The binder covers a patch of phosphoenolpyruvate synthase from Serratia plymuthica where loops and short helices present aromatic side chains, exposed backbone and a few charged groups.

Target sequence: METQHMMLPPLIKESCEAYSHVITASVPNFIFTGVVEGDVVSASSYDLENKIVGIEQADPGYDWIFTHNIKGFFTAYGGANSHMAIRAAELGIPAVIGAGEAAFERWVASHSLRIDCDSHTVKIIS

Starting binder, a 67-residue minibinder: SEEKERLAEAIEEIFFEYMRRFRNRVVEVIRESGLSEREKKRAVELLNEFISRQFLAFEAFIKRLLQ

Co-folded model of the target and the binder:
């Protein structure tokens, strides 16, 4: 079961103008270190070699992608304690886990990405 | 035990290599088929689903082996 990232507790205001700040918890988890840049494919591609791979969920069944020489991967769903996140860290594979549907859709539709696990940024190159 | 862990690691290496080669070969057959591009995409998706189930079953097998 994935855990949501830490959220700041909302402060409930005493009036209808509440000070409560609900911080959206969908903060991606950057796994491992370093920078990778490469062509993007979904897991349905014929060839994953030297690609940055998009998979929607960090489910354990997706461990098969690690049998291919991937540059990195990203998911829409999952947390830092997901099986895939732990495996990526063990294997030293840069990854972005739980980026949310909007970011995932933009990234998987791109031609190439730069994933910077040191600065915690993802940049669409083309 | 240590012996079970060494056995599990050896079997894992075999399984991973088998599954990688299996996918590569099936993808090639799909790619070279006379199927439409939509049908090829669906075939790869089904292949990936099959492989995912094998990885889950394999994990269960290893878990019981280590008990």
């Amino acid at each position: 079961m994935e855990t949501q990232h830490m959220m700041l507790p909302p402060l409930i205001k005493e009036s209808c103008e509440a000070y409560s700040h609900v911080i959206t918890a969908s903060v991606p988890n950057f796994i491992f270190t370093g920078v990778v840049e490469g062509d993007v494919v979904s897991a349905s591609s014929y060839d994953l070699e030297n690609k940055i791979v998009g998979i929607e969920q960090a489910d354990p069944g997706y461990d098969w992608i690690f049998t291919h020489n991937i540059k990195g991967f990203f998911t829409a769903y999952g947390g830092a304690n997901s099986h895939m996140a732990i495996r990526a860290a063990e294997l030293g594979i840069p990854a972005v886990i739980g980026a949310g549907e909007a970011a995932f859709e933009r990234w998987v539709a791109s031609h190439s990405l730069r994933i910077d696990c040191d600065s915690h940024t993802v940049k669409i190159i083309s | 035990s240590e012996e079970k862990e060494r056995l599990a690691e050896a079997i894992e290496e075999i399984f991973f290599e088998y599954m990688r080669r299996f996918r590569n070969r099936v993808v090639e057959v799909i790619r070279e088929s006379g199927l439409s591009e939509r049908e090829k995409k669906r075939a790869v998706e089904l292949l990936n689903e099959f492989i995912s189930r094998q990885f889950l079953a394999f994990e269960a097998f290893i878990k019981r082996l280590l008990q």

The binder's first two helices lie across the target's Ala43 to Tyr46 loop and the helical stretch from Pro60 to Thr67, with the target's His83 and Arg87 nearby. All structures and binding effects here are computed, not measured. Each mutant is compared with the parent sequence, meaning the best design up to that point.

## Mutant 1: positions 27, 52 and 56

The binder takes isoleucine in place of Val27, leucine in place of Ser52 and threonine in place of Leu56. Val27 rests on the target's Tyr46, Ser52 hydrogen-bonds to its Gly61 backbone and Trp64, and Leu56 covers its Pro60 and Gly61.

This mutant is predicted to be a weaker binder than the parent sequence and is dropped. Ile27 keeps its contact, Leu52 lies against the target's Gly61 and Tyr62 without hydrogen bonding, and Thr56 only grazes Gly61. Either the lost bonds or the thinner cover could be responsible.

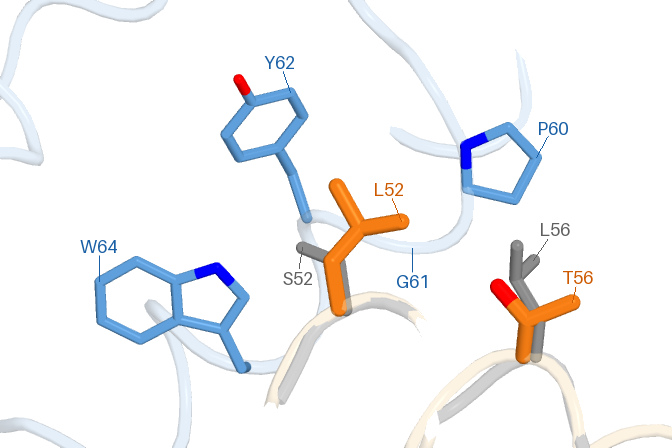
Leucine in place of Ser52 and threonine in place of Leu56 by the target's Pro60, Gly61, Tyr62 and Trp64, with old side chains gray, new ones orange and target residues blue. Each close-up shows one of several predicted models, with close polar atoms joined by dashes; the description keeps to bonds found in a majority of the models.

## Mutant 2: position 48

Leucine goes in place of the binder's Asn48, which hydrogen-bonds to the target's Ala43 backbone and leans on its Trp64.

The prediction classes this mutant as strongly affinity-reducing, and Asn48 stays. No reliable bound arrangement emerges, so its contacts are unknown. Leucine is similar in size but cannot hydrogen-bond, which suggests the amide matters.

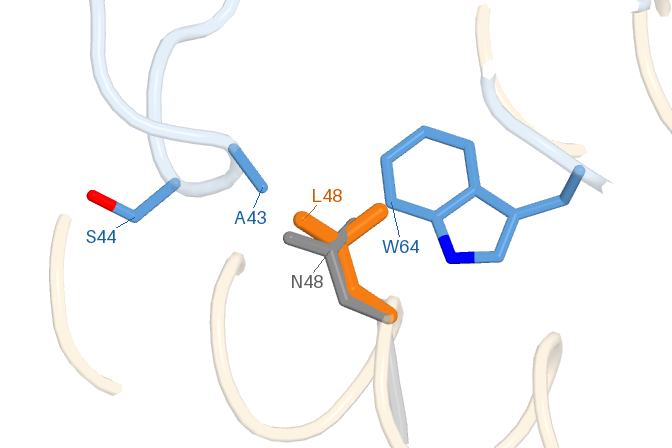
Leucine in place of Asn48, laid onto the earlier design's pose, by the target's Ala43, Ser44 and Trp64.

## Mutant 3: position 59

Tryptophan goes in place of the binder's Glu59, which only brushes the target's Pro60 and His83.

This mutant looks like an improvement in predicted binding and becomes the parent sequence. Trp59 lies against the target's Asp63, His83 and Arg87. Its broad ring probably fills space that glutamate leaves open, and aromatic faces generally pair well with histidine and arginine.

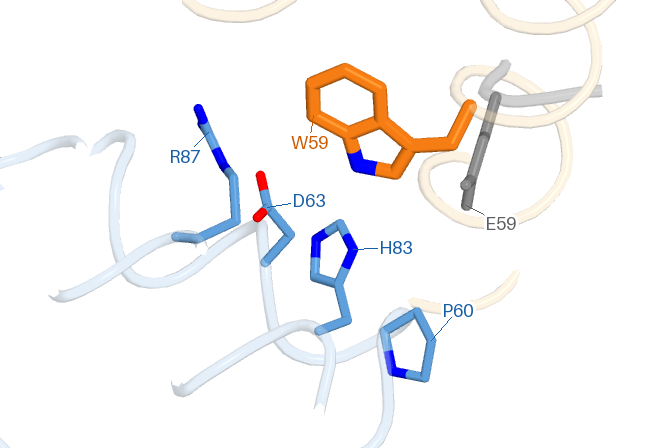
Tryptophan in place of Glu59, with the target's Pro60, Asp63, His83 and Arg87.

## Mutant 4: position 48

Tyrosine goes in place of the binder's Asn48, the partner of the target's Ala43 backbone and Trp64.

With this substitution, the modelled binder appears to hold the target less tightly, so asparagine remains. Tyr48 still meets Trp64 but makes no bond to Ala43. The binder's Arg23 also gives up its backbone bonds to the target's Ala43, Ser45 and Tyr46, turning to Thr67 and His68. The bulky ring seems to disrupt a polar network along this loop.

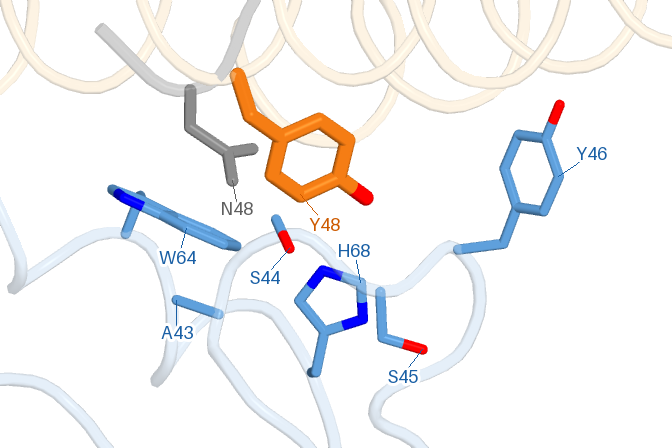
Tyrosine in place of Asn48, with the target's Ala43 to Tyr46, Trp64 and His68.

## Mutant 5: position 16

Tyrosine goes in place of the binder's Phe16, which sits against the target's Thr67.

Were the binder to take this on, the expected result would be better binding, so Tyr16 joins the parent sequence. It keeps the Thr67 contact, reaches the target's Phe66 and hydrogen-bonds to its Asp63 and Arg87. A hydroxyl can both donate and accept, which probably suits this oppositely charged pair.

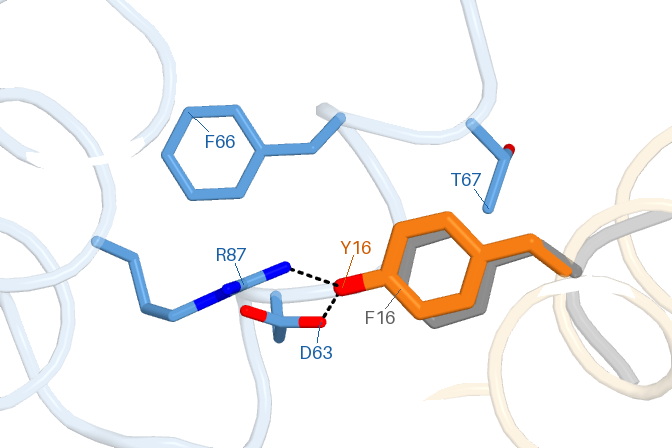
Tyrosine in place of Phe16, with the target's Asp63, Phe66, Thr67 and Arg87.

## Mutant 6: position 12

Aspartate goes in place of the binder's Glu12, which forms a salt bridge with the target's Arg87.

The computation marks this mutant as sharply affinity-lowering, and it is discarded. Asp12 has no lasting target contact. It may be too short to pair its charge, and aspartate is a poorer helix former, but the contacts alone do not establish why the drop is so large.

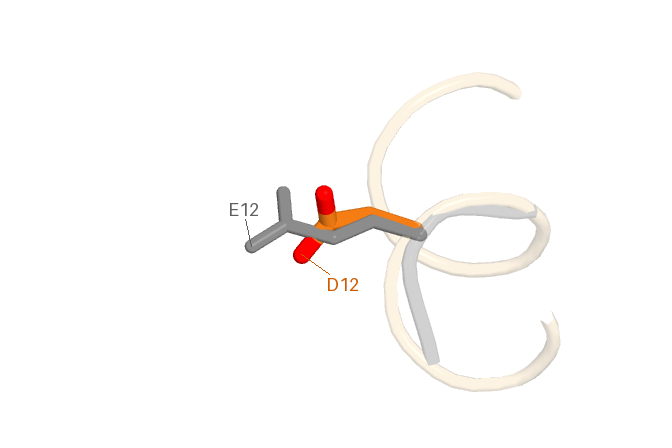
Aspartate in place of Glu12, with the old binder laid onto the new pose and no target residue close enough to draw.

## Mutant 7: position 20

Glycine goes in place of the binder's Arg20, which lies along the target's Thr67.

Relative to the parent sequence, this is a weaker predicted binder and is not kept. Gly20 scarcely reaches the target's Thr67 and His68. The binder's Arg23 gains contact with His68, but its Trp59 loses hold of the target's Asp63. Reduced packing and a looser helix may both contribute.

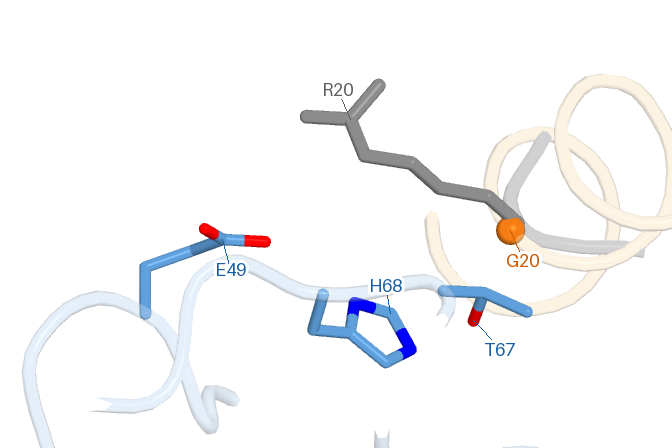
Glycine in place of Arg20, with the target's Glu49, Thr67 and His68.

## Mutant 8: position 10

Glutamate goes in place of the binder's Ala10, which has no persistent contact with the target.

Its computed classification is affinity-neutral, and the parent sequence stands. Glu10 also stays clear of the target, which likely explains why the added charge is tolerated.

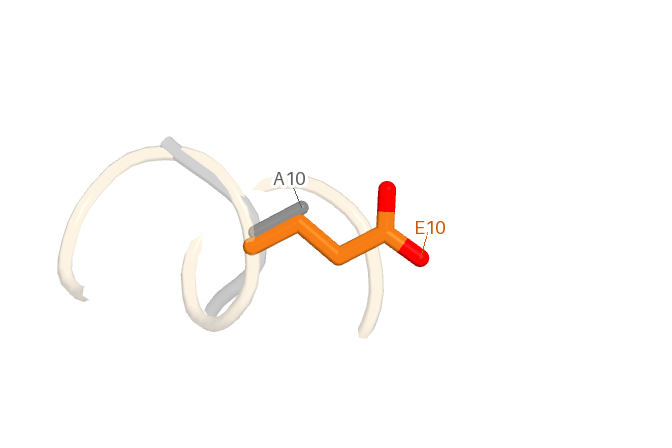
Glutamate in place of Ala10, with no target residue near enough to draw.

## Mutant 9: position 55

Tyrosine goes in place of the binder's Phe55, which nestles against the target's Asp63, Trp64 and Thr67.

Honestly, this looks like a step backward in predicted binding, and Phe55 stays. Tyr55 loses Thr67. The binder's Tyr16 loses its Asp63 bond and Phe66 contact, and its Glu12 loses the Arg87 salt bridge, although its Arg20 and Arg23 pick up the target's His68. This central site seems to lack room for a hydroxyl.

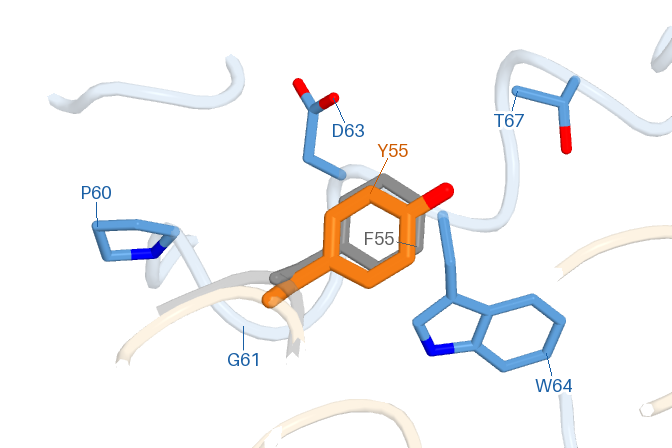
Tyrosine in place of Phe55, with the target's Pro60, Gly61, Asp63, Trp64 and Thr67.

## Mutant 10: positions 20, 28 and 51

The binder takes glycine in place of Arg20, serine in place of Glu28 and leucine in place of Ile51. Arg20 contacts the target's Thr67, Ile51 contacts its Trp64, and Glu28 has no regular partner there.

With these substitutions, the binder is predicted to bind less tightly, and none is kept. Leu51 still meets Trp64, Ser28 stays clear, and Gly20 skims Thr67 and His68 while the binder's Arg23 gains His68. Gly20 alone also lowers predicted binding, so it could account for this result.

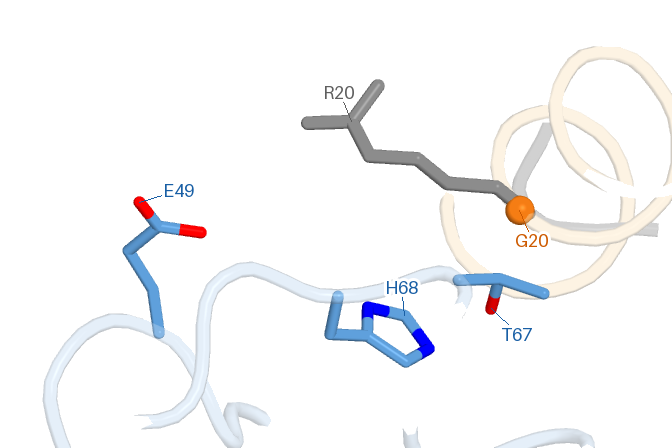
Glycine in place of Arg20 in the triple mutant, with the target's Glu49, Thr67 and His68.

## Mutant 11: position 31

Lysine goes in place of the binder's Arg31, which rests against the target's Tyr46.

Adopting it would leave predicted binding about the same, so the parent sequence is unchanged. Lys31 makes the same contact, suggesting that either long, basic side chain can flank the ring.

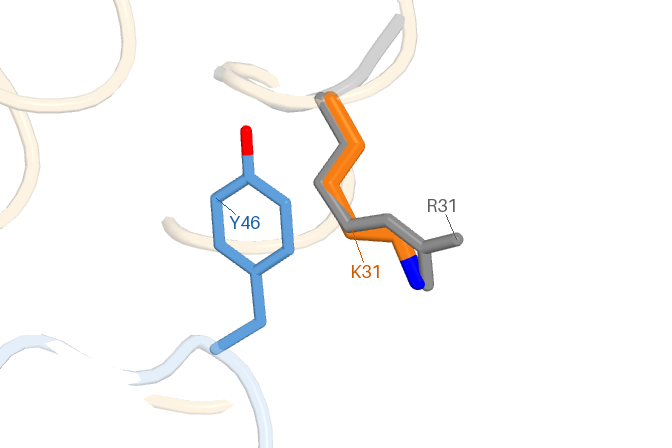
Lysine in place of Arg31, with the target's Tyr46.

## Mutant 12: position 41

Arginine goes in place of the binder's Lys41, which just grazes the target's Ser44.

The mutant is predicted to be affinity-preserving and is not carried forward. Arg41 makes no consistent target contact, so the original touch probably contributes little.

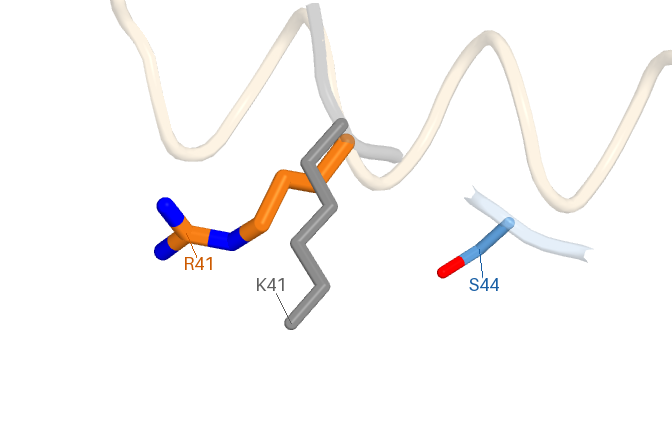
Arginine in place of Lys41, with the target's Ser44.

## Mutant 13: position 16

Lysine goes in place of the binder's Tyr16, which hydrogen-bonds to the target's Asp63 and Arg87 and contacts its Phe66 and Thr67.

This is a much weaker predicted binder than the parent sequence, and Tyr16 stays. Lys16 retains only Thr67 and brings a positive charge close to Arg87. The binder's Trp59 also loses its Asp63 bond and its contacts with His83 and Arg87. Repulsion probably compounds the loss of the ring and hydroxyl.

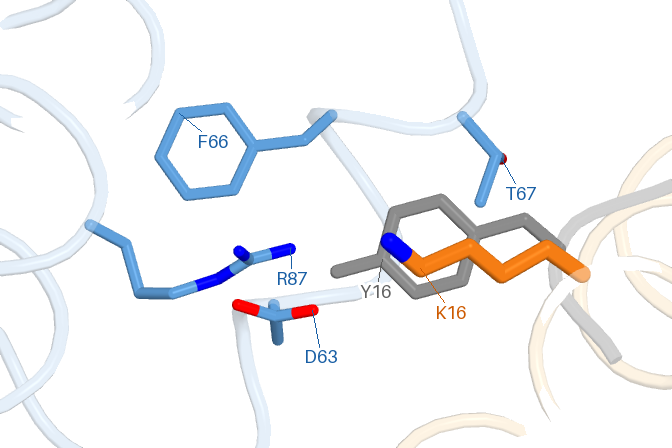
Lysine in place of Tyr16, with the target's Asp63, Phe66, Thr67 and Arg87.

## Mutant 14: positions 12, 20 and 31

The binder takes isoleucine in place of Glu12, glycine in place of Arg20 and lysine in place of Arg31. The old residues respectively form a salt bridge with the target's Arg87, lie along its Thr67 and flank its Tyr46.

The prediction classes this mutant as affinity-enhancing, and all three substitutions enter the parent sequence. Ile12 and Gly20 hardly reach the target, while Lys31 keeps Tyr46. The binder's Tyr16, Arg23 and Trp59 gain packing against the target's Asp63, His68 and Pro60, respectively, though Arg23 loses its Ala43 bond.

The binder may be settling into a closer fit. On their own, Gly20 is unfavorable and Lys31 neutral, but Ile12 is never tested alone, so no single substitution earns the credit. The salt bridge is dispensable here, so its loss is unlikely to be the whole explanation for Asp12.

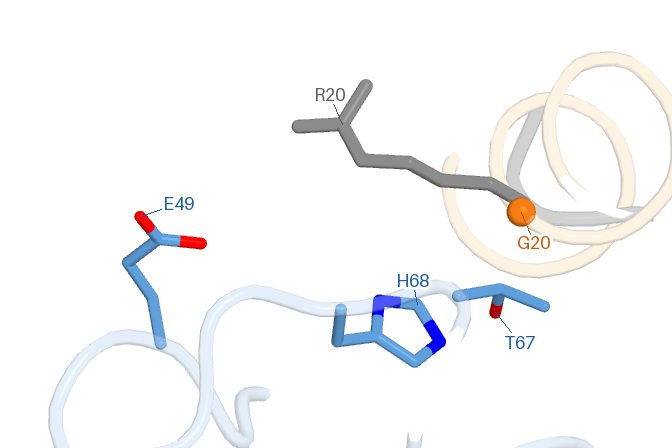
Glycine in place of Arg20, one of this mutant's three substitutions, with the target's Glu49, Thr67 and His68.

## Mutant 15: position 27

Isoleucine goes in place of the binder's Val27, which touches the target's Tyr46.

In predicted binding this looks like a wash, and Val27 stays. Ile27 keeps the contact, and its extra carbon apparently adds little. This hints that the loss in mutant 1 comes from position 52, position 56 or both.

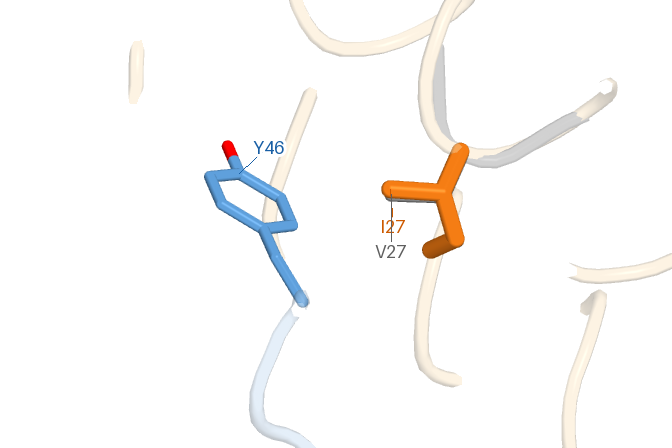
Isoleucine in place of Val27, with the target's Tyr46.

## Mutant 16: position 16

Leucine goes in place of the binder's Tyr16, which hydrogen-bonds to the target's Asp63 and Arg87 and presses against Asp63, Phe66 and Thr67.

With leucine, the modelled binder appears to bind far less tightly, and the substitution is dropped. Leu16 reaches only Thr67, and the binder's Trp59 loses its Asp63 bond. Since leucine is uncharged, the site appears to need tyrosine's reach and hydroxyl, beyond simply avoiding repulsion.

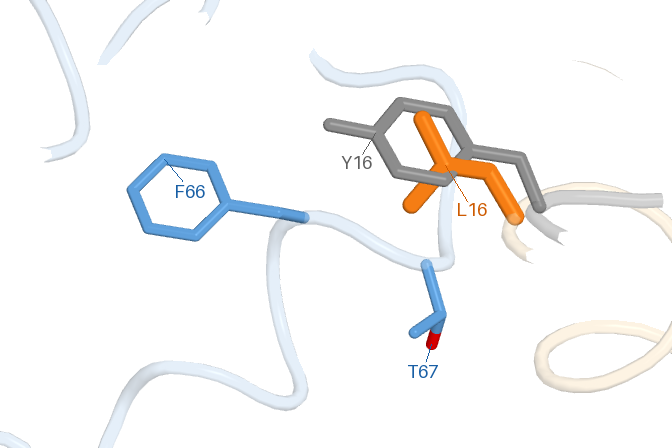
Leucine in place of Tyr16, with the old binder laid onto the new pose, by the target's Phe66 and Thr67.

## Mutant 17: positions 16, 40 and 45

The binder takes histidine in place of Tyr16, histidine in place of Lys40 and alanine in place of Glu45. Tyr16 engages the target's Asp63, Phe66, Thr67 and Arg87, while Lys40 and Glu45 lightly touch its Tyr46 and Ser44, respectively.

Together these would bring a large predicted loss of binding, so the parent sequence stands. His16 bonds to Asp63 and touches Thr67 but misses Phe66 and Arg87. His40 bonds to and lies against Tyr46, and Ala45 stays clear. The binder's Phe55 gains the target's Gly61, while its Arg23 loses His68. The shorter ring at 16 is a plausible cause, though it is not isolated.

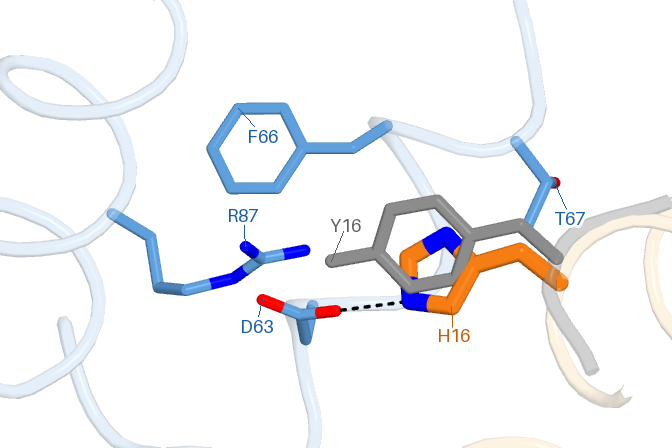
Histidine in place of Tyr16, with the target's Asp63, Phe66, Thr67 and Arg87.

## What this target wants

The best design is mutant 14: SEEKERLAEAIIEIFYEYMGRFRNRVVEVIKESGLSEREKKRAVELLNEFISRQFLAFWAFIKRLLQ

It differs from the start at Ile12, Tyr16, Gly20, Lys31 and Trp59. Its predicted binding is far better, and its interface is modelled with confidence.

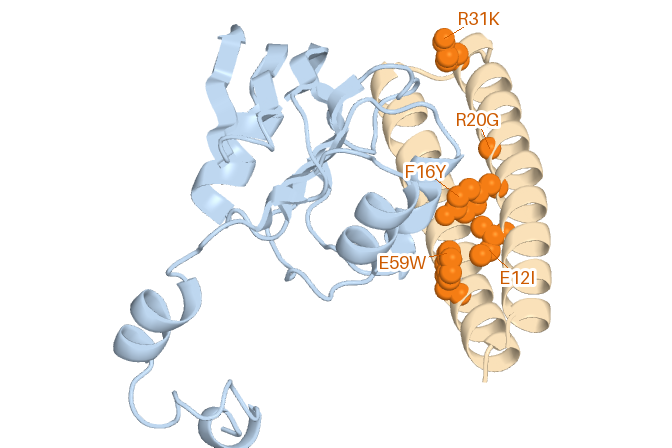
The final complex, with the target pale blue, the binder pale orange and side chains that differ from the start as orange spheres.

Around the target's Asp63 and Arg87, the predictions favor large aromatics that can hydrogen-bond: tyrosine at binder position 16 and tryptophan at 59. Against the target's Trp64, they favor phenylalanine at 55 and asparagine at 48, with Ile51 alongside. The binder's Asn48, Arg23 and Ser52 bond to exposed target backbone, and Ser52 and Leu56 are best retained by the target's Pro60 and Gly61. The target's Tyr46, also covered by the binder's Val44, accepts valine or isoleucine at 27 and arginine or lysine at 31.

In the binder, the predictions argue against lysine, leucine and probably histidine at 16, leucine or tyrosine at 48, tyrosine at 55 and aspartate at 12. They favor glycine at 20 only in combination with Ile12 and Lys31.